The target is a DNA/RNA-binding protein with an Alba-like domain, from Acidilobus; the sequence used may be just one domain of it.

Target sequence: MESRSRINVTSSSSAEDYALQAILEFNKGFKQVELYADSDDACKLVDVYLIMKQRMGEALRVVSADVGSSRPRGRNAGYLSIIIERLA

The starting binder is a nanobody (VHH): EVQLLESGGGEVQPGGSLRLSCAASGFTISSYDMSWYRQAPGKQREWVSVILSTGRKAYAESVKGRFTISRDNAKNTLYLQMSSLRAEDTAVYYCARSKDFFLFSDLQSWGQGTLVTVKP

Structure prediction before any mutation:
Amino acid sequence: MESRSRINVTSSSSAEDYALQAILEFNKGFKQVELYADSDDACKLVDVYLIMKQRMGEALRVVSADVGSSRPRGRNAGYLSIIIERLA
Amino acid sequence: EVQLLESGGGEVQPGGSLRLSCAASGFTISSYDMSWYRQAPGKQREWVSVILSTGRKAYAESVKGRFTISRDNAKNTLYLQMSSLRAEDTAVYYCARSKDFFLFSDLQSWGQGTLVTVKP
Repeated sequence: MESRSRINVTSSSSAEDYALQAILEFNKGFKQVELYADSDDACKLVDVYLIMKQRMGEALRVVSADVGSSRPRGRNAGYLSIIIERLA
Repeated sequence: EVQLLESGGGEVQPGGSLRLSCAASGFTISSYDMSWYRQAPGKQREWVSVILSTGRKAYAESVKGRFTISRDNAKNTLYLQMSSLRAEDTAVYYCARSKDFFLFSDLQSWGQGTLVTVKP
């Protein structure tokens, strides 16, 4: 319930800023952070993950990763979701 | 030997401004993630701001838009420019060094603190 926070990765901020935002969510006490992006921003989402992995190494665990359609009947409007945890 | 020395605290009226300094010795400030924390009487220490070794900055929501973190690498000094000060900003302010702010328990060093008092 309150153990997961969601960050919507968009064009409004840099991958570096989103990575730092995820750390701030962990520092507030959330156990998990979901990084979510529509397909237009999926590459940035991967960059956010890679920035965090480079800094955190084995302290970063991927809980799940998911891809799908955000508009099941229209033209494909995909999404990417990565749920992460920070280990001690 | 790693040392962090805060200064610049004092008494100020609401709406006023102060600049805090943190002189670092024993290490190169630009190689670390540097933070400001504060502790009000009877409260737990809370994070205020960080500047990453890369230069990226972040702020606690309660101070965003009012405080600015910066550093002067030539002087090996961290700064916190505070403006539009409020009574709830009254606290002892500490600078802190982390090897990596992204890691949960990587906070390595604290200064002695400098008192900021915002009079009602």

The site on the target is mostly helical, formed by E16, D17, A19, L20, I23, L24, N27, M52, R55 and M56, along with A59 in a loop and R86 on a strand. The nanobody meets it chiefly through CDR2 and CDR3. Residues are numbered sequentially along each chain, not by an antibody scheme. All structures and effects on binding here are computed predictions, not measurements.

What happens with F102->W in the binder's CDR3? Predicted binding is much weaker than for the starting design. F102 nestles among target A19, I23, M52, R55 and M56 and makes a backbone hydrogen bond to R86. Tryptophan may be too bulky for this space, but the variant cannot be placed reliably, so its contacts are unknown.

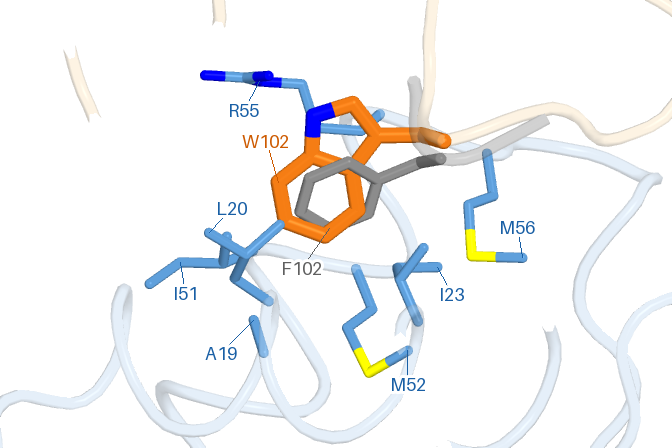
F102->W, with the old side chain gray, the new one orange, and target residues including A19, I23, M52 and M56 blue. Here and below, any dashes link polar atoms that lie close in one sampled model; some don't hold up in repeat predictions, and the text doesn't count them.

How does R56->L in CDR2 fare? It is predicted to strengthen binding greatly, making this the best design so far. The arginine forms salt bridges with target E16 and D17 and a hydrogen bond to S14. Leucine gives these up, lying against E16 and D17 and reaching L20. Exposed salt bridges may repay little of the cost of immobilizing a long, well-hydrated arginine.

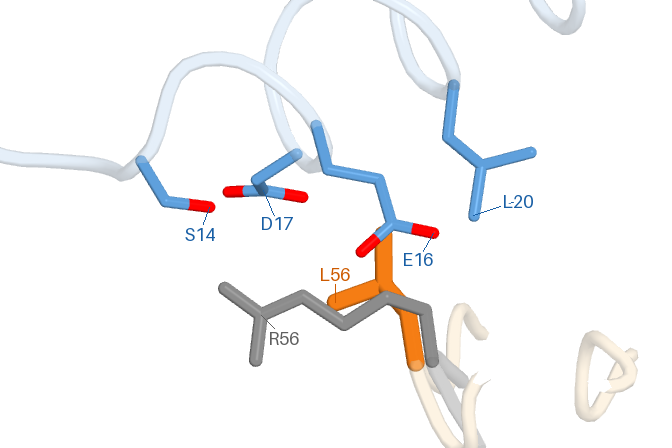
R56->L beside target S14, E16, D17 and L20.

With L56 carried forward, what do T54->D, L56->Y and F102->W do together? They are expected to hurt badly. Binder position 54 trades its hydrogen bond with target E16 for a salt bridge with R55. The tyrosine keeps only target E16, and the tryptophan loses L20 and M52. The binder shifts, and its D33 and D100 lose their salt bridges to target R55. No single change can be blamed.

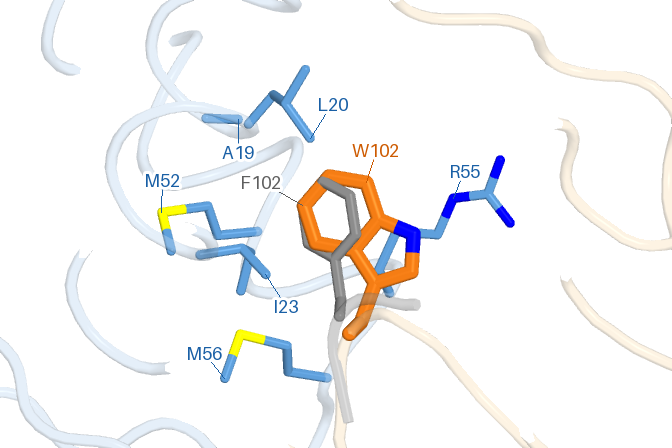
F102->W among target A19, L20, I23, M52, R55 and M56.

What about pairing T54->S with D100->N? Predicted binding is improved, and both changes join L56 in the best design so far. Serine keeps the threonine's hydrogen bond to target E16, with less surface contact. In CDR3, asparagine replaces a salt bridge to target R55 with hydrogen bonds to both its side chain and its backbone. An amide can donate as well as accept hydrogen bonds, which may suit this spot. Binder F102 meanwhile loses touch with target M52.

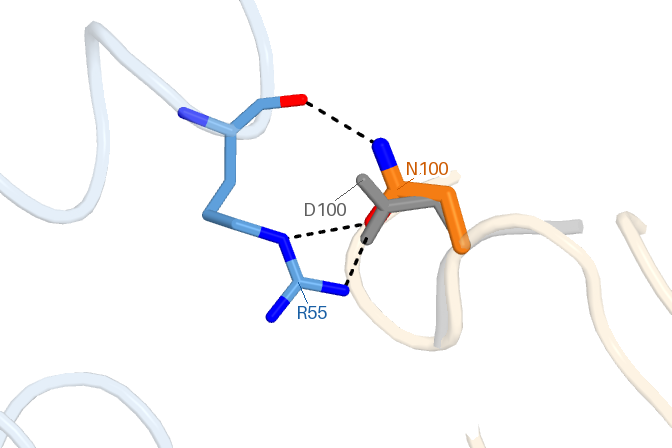
D100->N next to target R55.

How does CDR3 respond to F102->I, L103->Q and F104->I? Predicted binding is sharply reduced. I102 gains a backbone hydrogen bond to target N27 but retains only M56 of the phenylalanine's partners. Binder position 103 leaves target M56 and merely grazes its surroundings, while position 104 lets go of target R86 and A88. The combined loss of nonpolar contact is a likely cause.

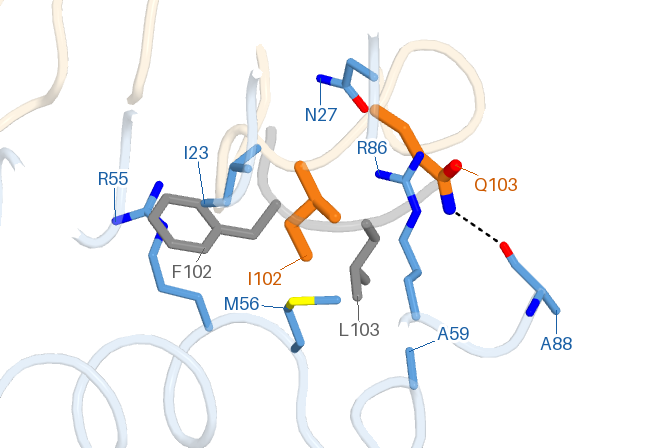
F102->I and L103->Q near target I23, N27, M56, R86 and A88.

Does D33->E in CDR1 make a difference? Predicted binding is essentially unchanged, so D33 stays. Either acid forms a salt bridge with target R55, suggesting that this pairing can accommodate an extra methylene group. Binder F104 loses contact with target A88 at no evident cost.

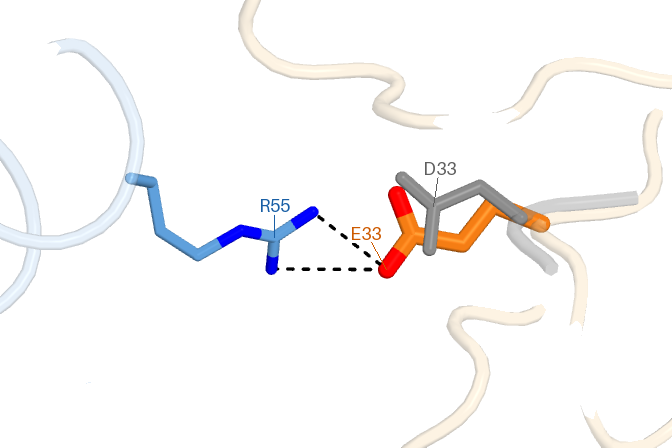
D33->E next to target R55.

What follows from N100->D, which restores the starting residue? It is predicted to weaken binding. The salt bridge to target R55 returns, as does the contact between binder F102 and target M52, but the asparagine's hydrogen bonds disappear. Because binder S54 remains, this design isolates position 100: the neutral amide is favored over the acid, perhaps because it also engages the target's backbone.

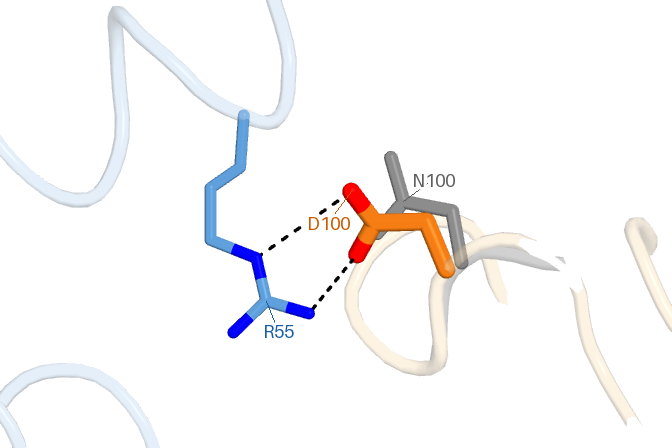
N100->D next to target R55.

What is the effect of S54->H, K57->L and F104->P? Predicted binding stays about the same, and the changes are not kept. Histidine loses the hydrogen bond to target E16, and binder position 57 only brushes target L20 with either side chain. Proline still rests against target R86, though not A88. Elsewhere, binder F102 gains target M52 while binder L52 loses target L20, so small effects may cancel.

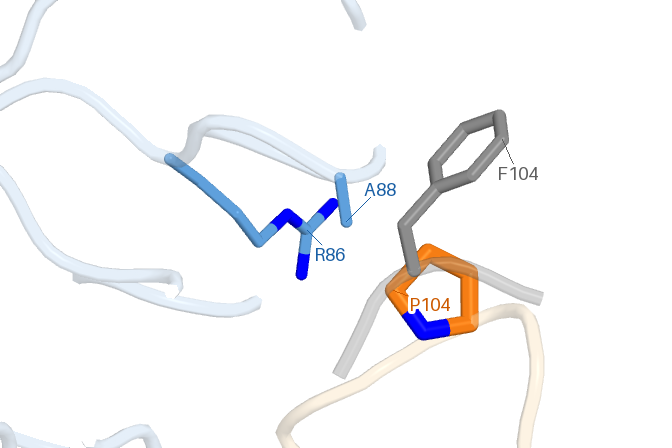
F104->P beside target R86 and A88.

How do the smaller side chains of S54->G and L56->V perform? They leave predicted binding roughly level, so the best design so far stands. Glycine gives up the hydrogen bond to target E16, and valine touches E16 and D17 without reaching L20. Neither lost contact seems essential, although renewed contact between binder F102 and target M52 could compensate.

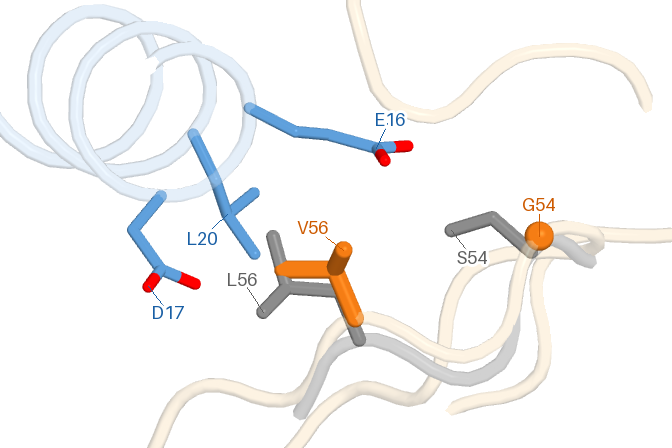
L56->V and S54->G near target E16, D17 and L20.

What if L56->S comes with F102->I? Predicted binding is far weaker. Serine stays engaged, hydrogen bonding to target D17 and the backbone of E16 while touching L20. Isoleucine, however, holds only target I23 and M56, and binder S54, F101 and L103 also lose contacts. The missing aromatic ring is the likelier cause, though this design does not separate the changes.

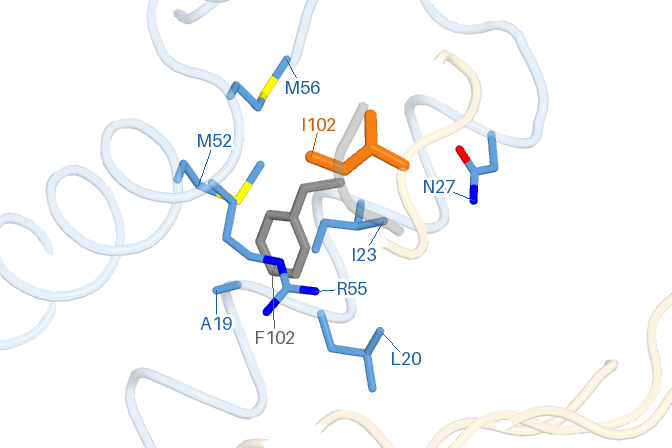
F102->I among target A19, L20, I23, N27, M52, R55 and M56.

What does L56->N do alone? Predicted binding is about the same, and leucine is retained. Asparagine still lies against target E16 and hydrogen bonds to D17, but no longer meets L20. Since a polar residue serves about as well as leucine, the earlier gain at binder position 56 may owe more to removing arginine than to adding hydrophobic contact.

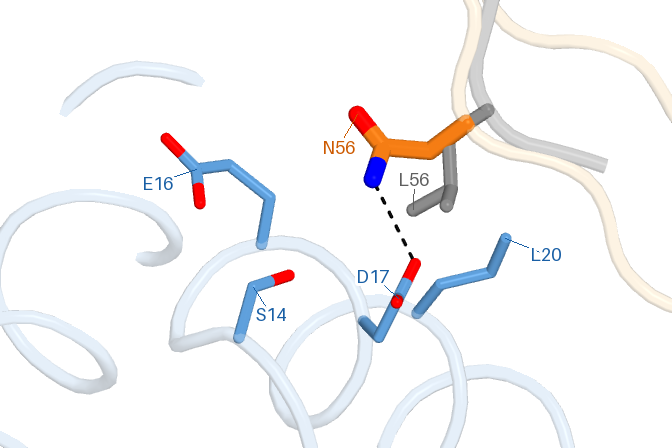
L56->N beside target S14, E16, D17 and L20.

And F102->S on its own? This change is predicted to weaken binding greatly. Where the ring presses against target A19, L20, I23, R55 and M56, serine only skims I23, R55 and M56, and the backbone hydrogen bond to R86 is gone. The neighboring binder residue F101 also loses target I23. A small polar group probably leaves this largely nonpolar patch unfilled.

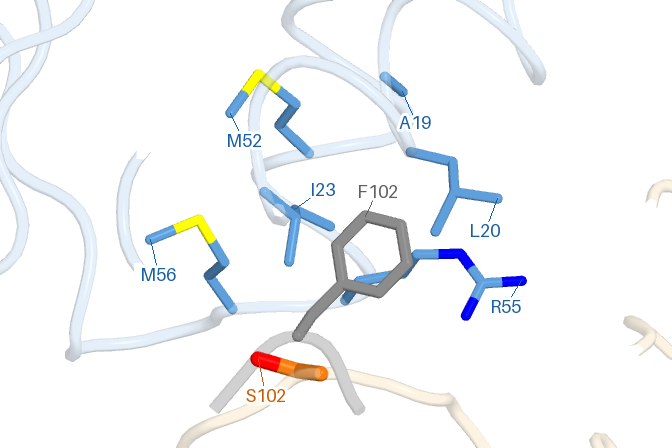
F102->S among target A19, L20, I23, M52, R55 and M56.

Where does combining V50->F and F102->E lead? The pair is expected to hurt severely. Beforehand, binder V50 lightly touches target L20, while F102 is surrounded by target side chains. The variant has no dependable modelled position, so new contacts cannot explain the result. Burying a charge among nonpolar residues is generally costly, and the larger residue at binder position 50 might add crowding.

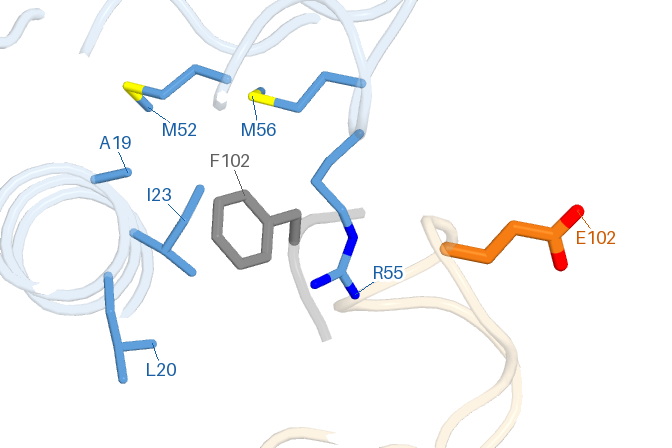
F102->E, with the variant laid onto the earlier design's pose, near target A19, L20, I23, M52, R55 and M56.

How does a design with D33->E, F102->W and F104->P compare? Its predicted binding is much weaker. E33 keeps the salt bridge to target R55, and P104 still meets target R86. Tryptophan loses target M56 and the backbone hydrogen bond to R86. It is the main suspect, since it is very damaging alone and the other changes appear in designs with little predicted effect.

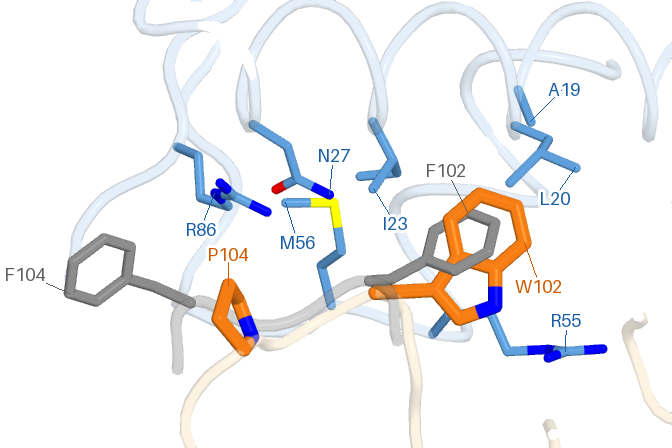
F102->W and F104->P near target A19, L20, I23, R55, M56 and R86.

What comes of F101->E? Predicted binding is greatly reduced. The phenylalanine covers target L20, I23 and L24, a hydrophobic stretch along one face of a helix. Glutamate is presumably a poor partner for that surface, although the modelled complex is too uncertain to show its contacts.

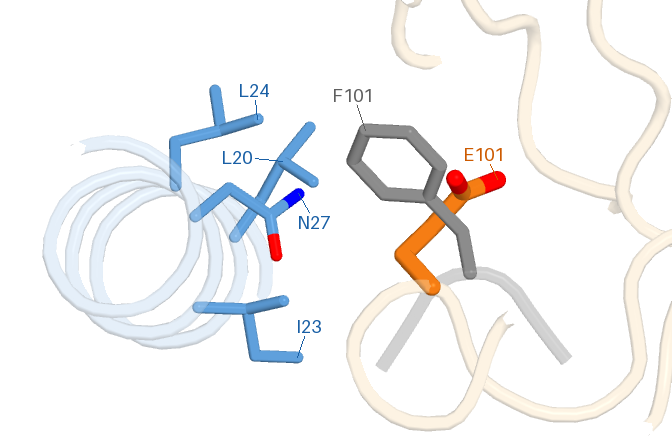
F101->E beside target L20, I23, L24 and N27.

What do F104->P, L107->D and Q108->I bring to CDR3? Predicted binding is stronger, and all three are kept. Proline maintains contact with target R86 while losing A88, and binder positions 107 and 108 make no consistent contact with the target before or after. The contacts therefore do not explain the gain. An effect on loop shape or stiffness is possible, but no one change can take the credit.

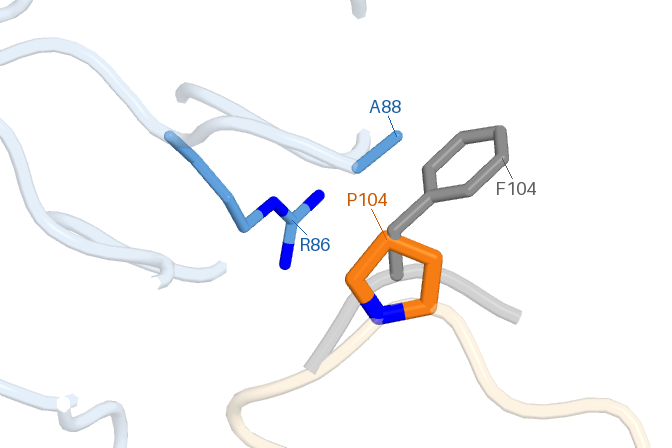
F104->P beside target R86 and A88.

This design is the best overall, carrying T54->S, R56->L, D100->N, F104->P, L107->D and Q108->I. Its interface is modelled with confidence, and its predicted binding is much stronger than that of the starting design.

Final sequence: EVQLLESGGGEVQPGGSLRLSCAASGFTISSYDMSWYRQAPGKQREWVSVILSSGLKAYAESVKGRFTISRDNAKNTLYLQMSSLRAEDTAVYYCARSKNFFLPSDDISWGQGTLVTVKP

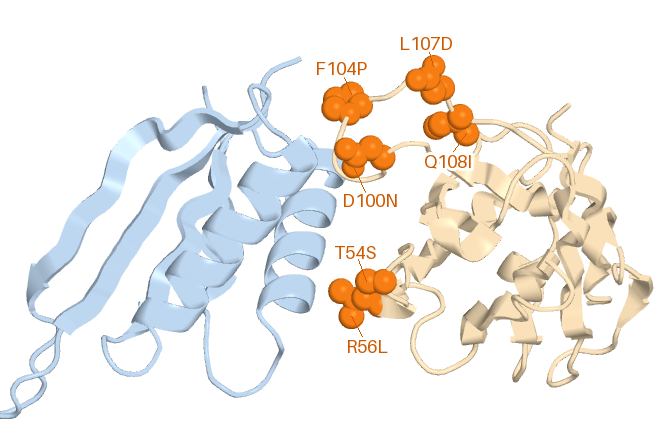
The whole final complex, with the target pale blue, the binder pale orange, and side chains that differ from the start as orange spheres.

Against this target, the predictions favor an aromatic core in CDR3: binder F101 over target L20, I23 and L24, and binder F102 among target A19, I23, M52, R55 and M56, with a backbone hydrogen bond to R86. Every design that replaces either ring has far weaker predicted binding. Around them, binder W47, V50, L52, A58 and L103 add nonpolar contacts, though none is tested alone.

At the polar margins, opposite charge is not automatically favored. Target R55 accepts either acid at binder position 33 but prefers asparagine to aspartate at 100. Near target E16 and D17, the predictions favor a modest, neutral residue such as leucine or asparagine over arginine at binder position 56. Binder positions 54 and 104 appear more tolerant, and P104 is favored in combination with D107 and I108. Above all, the predictions argue against glutamate at binder position 101 and against a larger, smaller or more polar side chain in place of F102.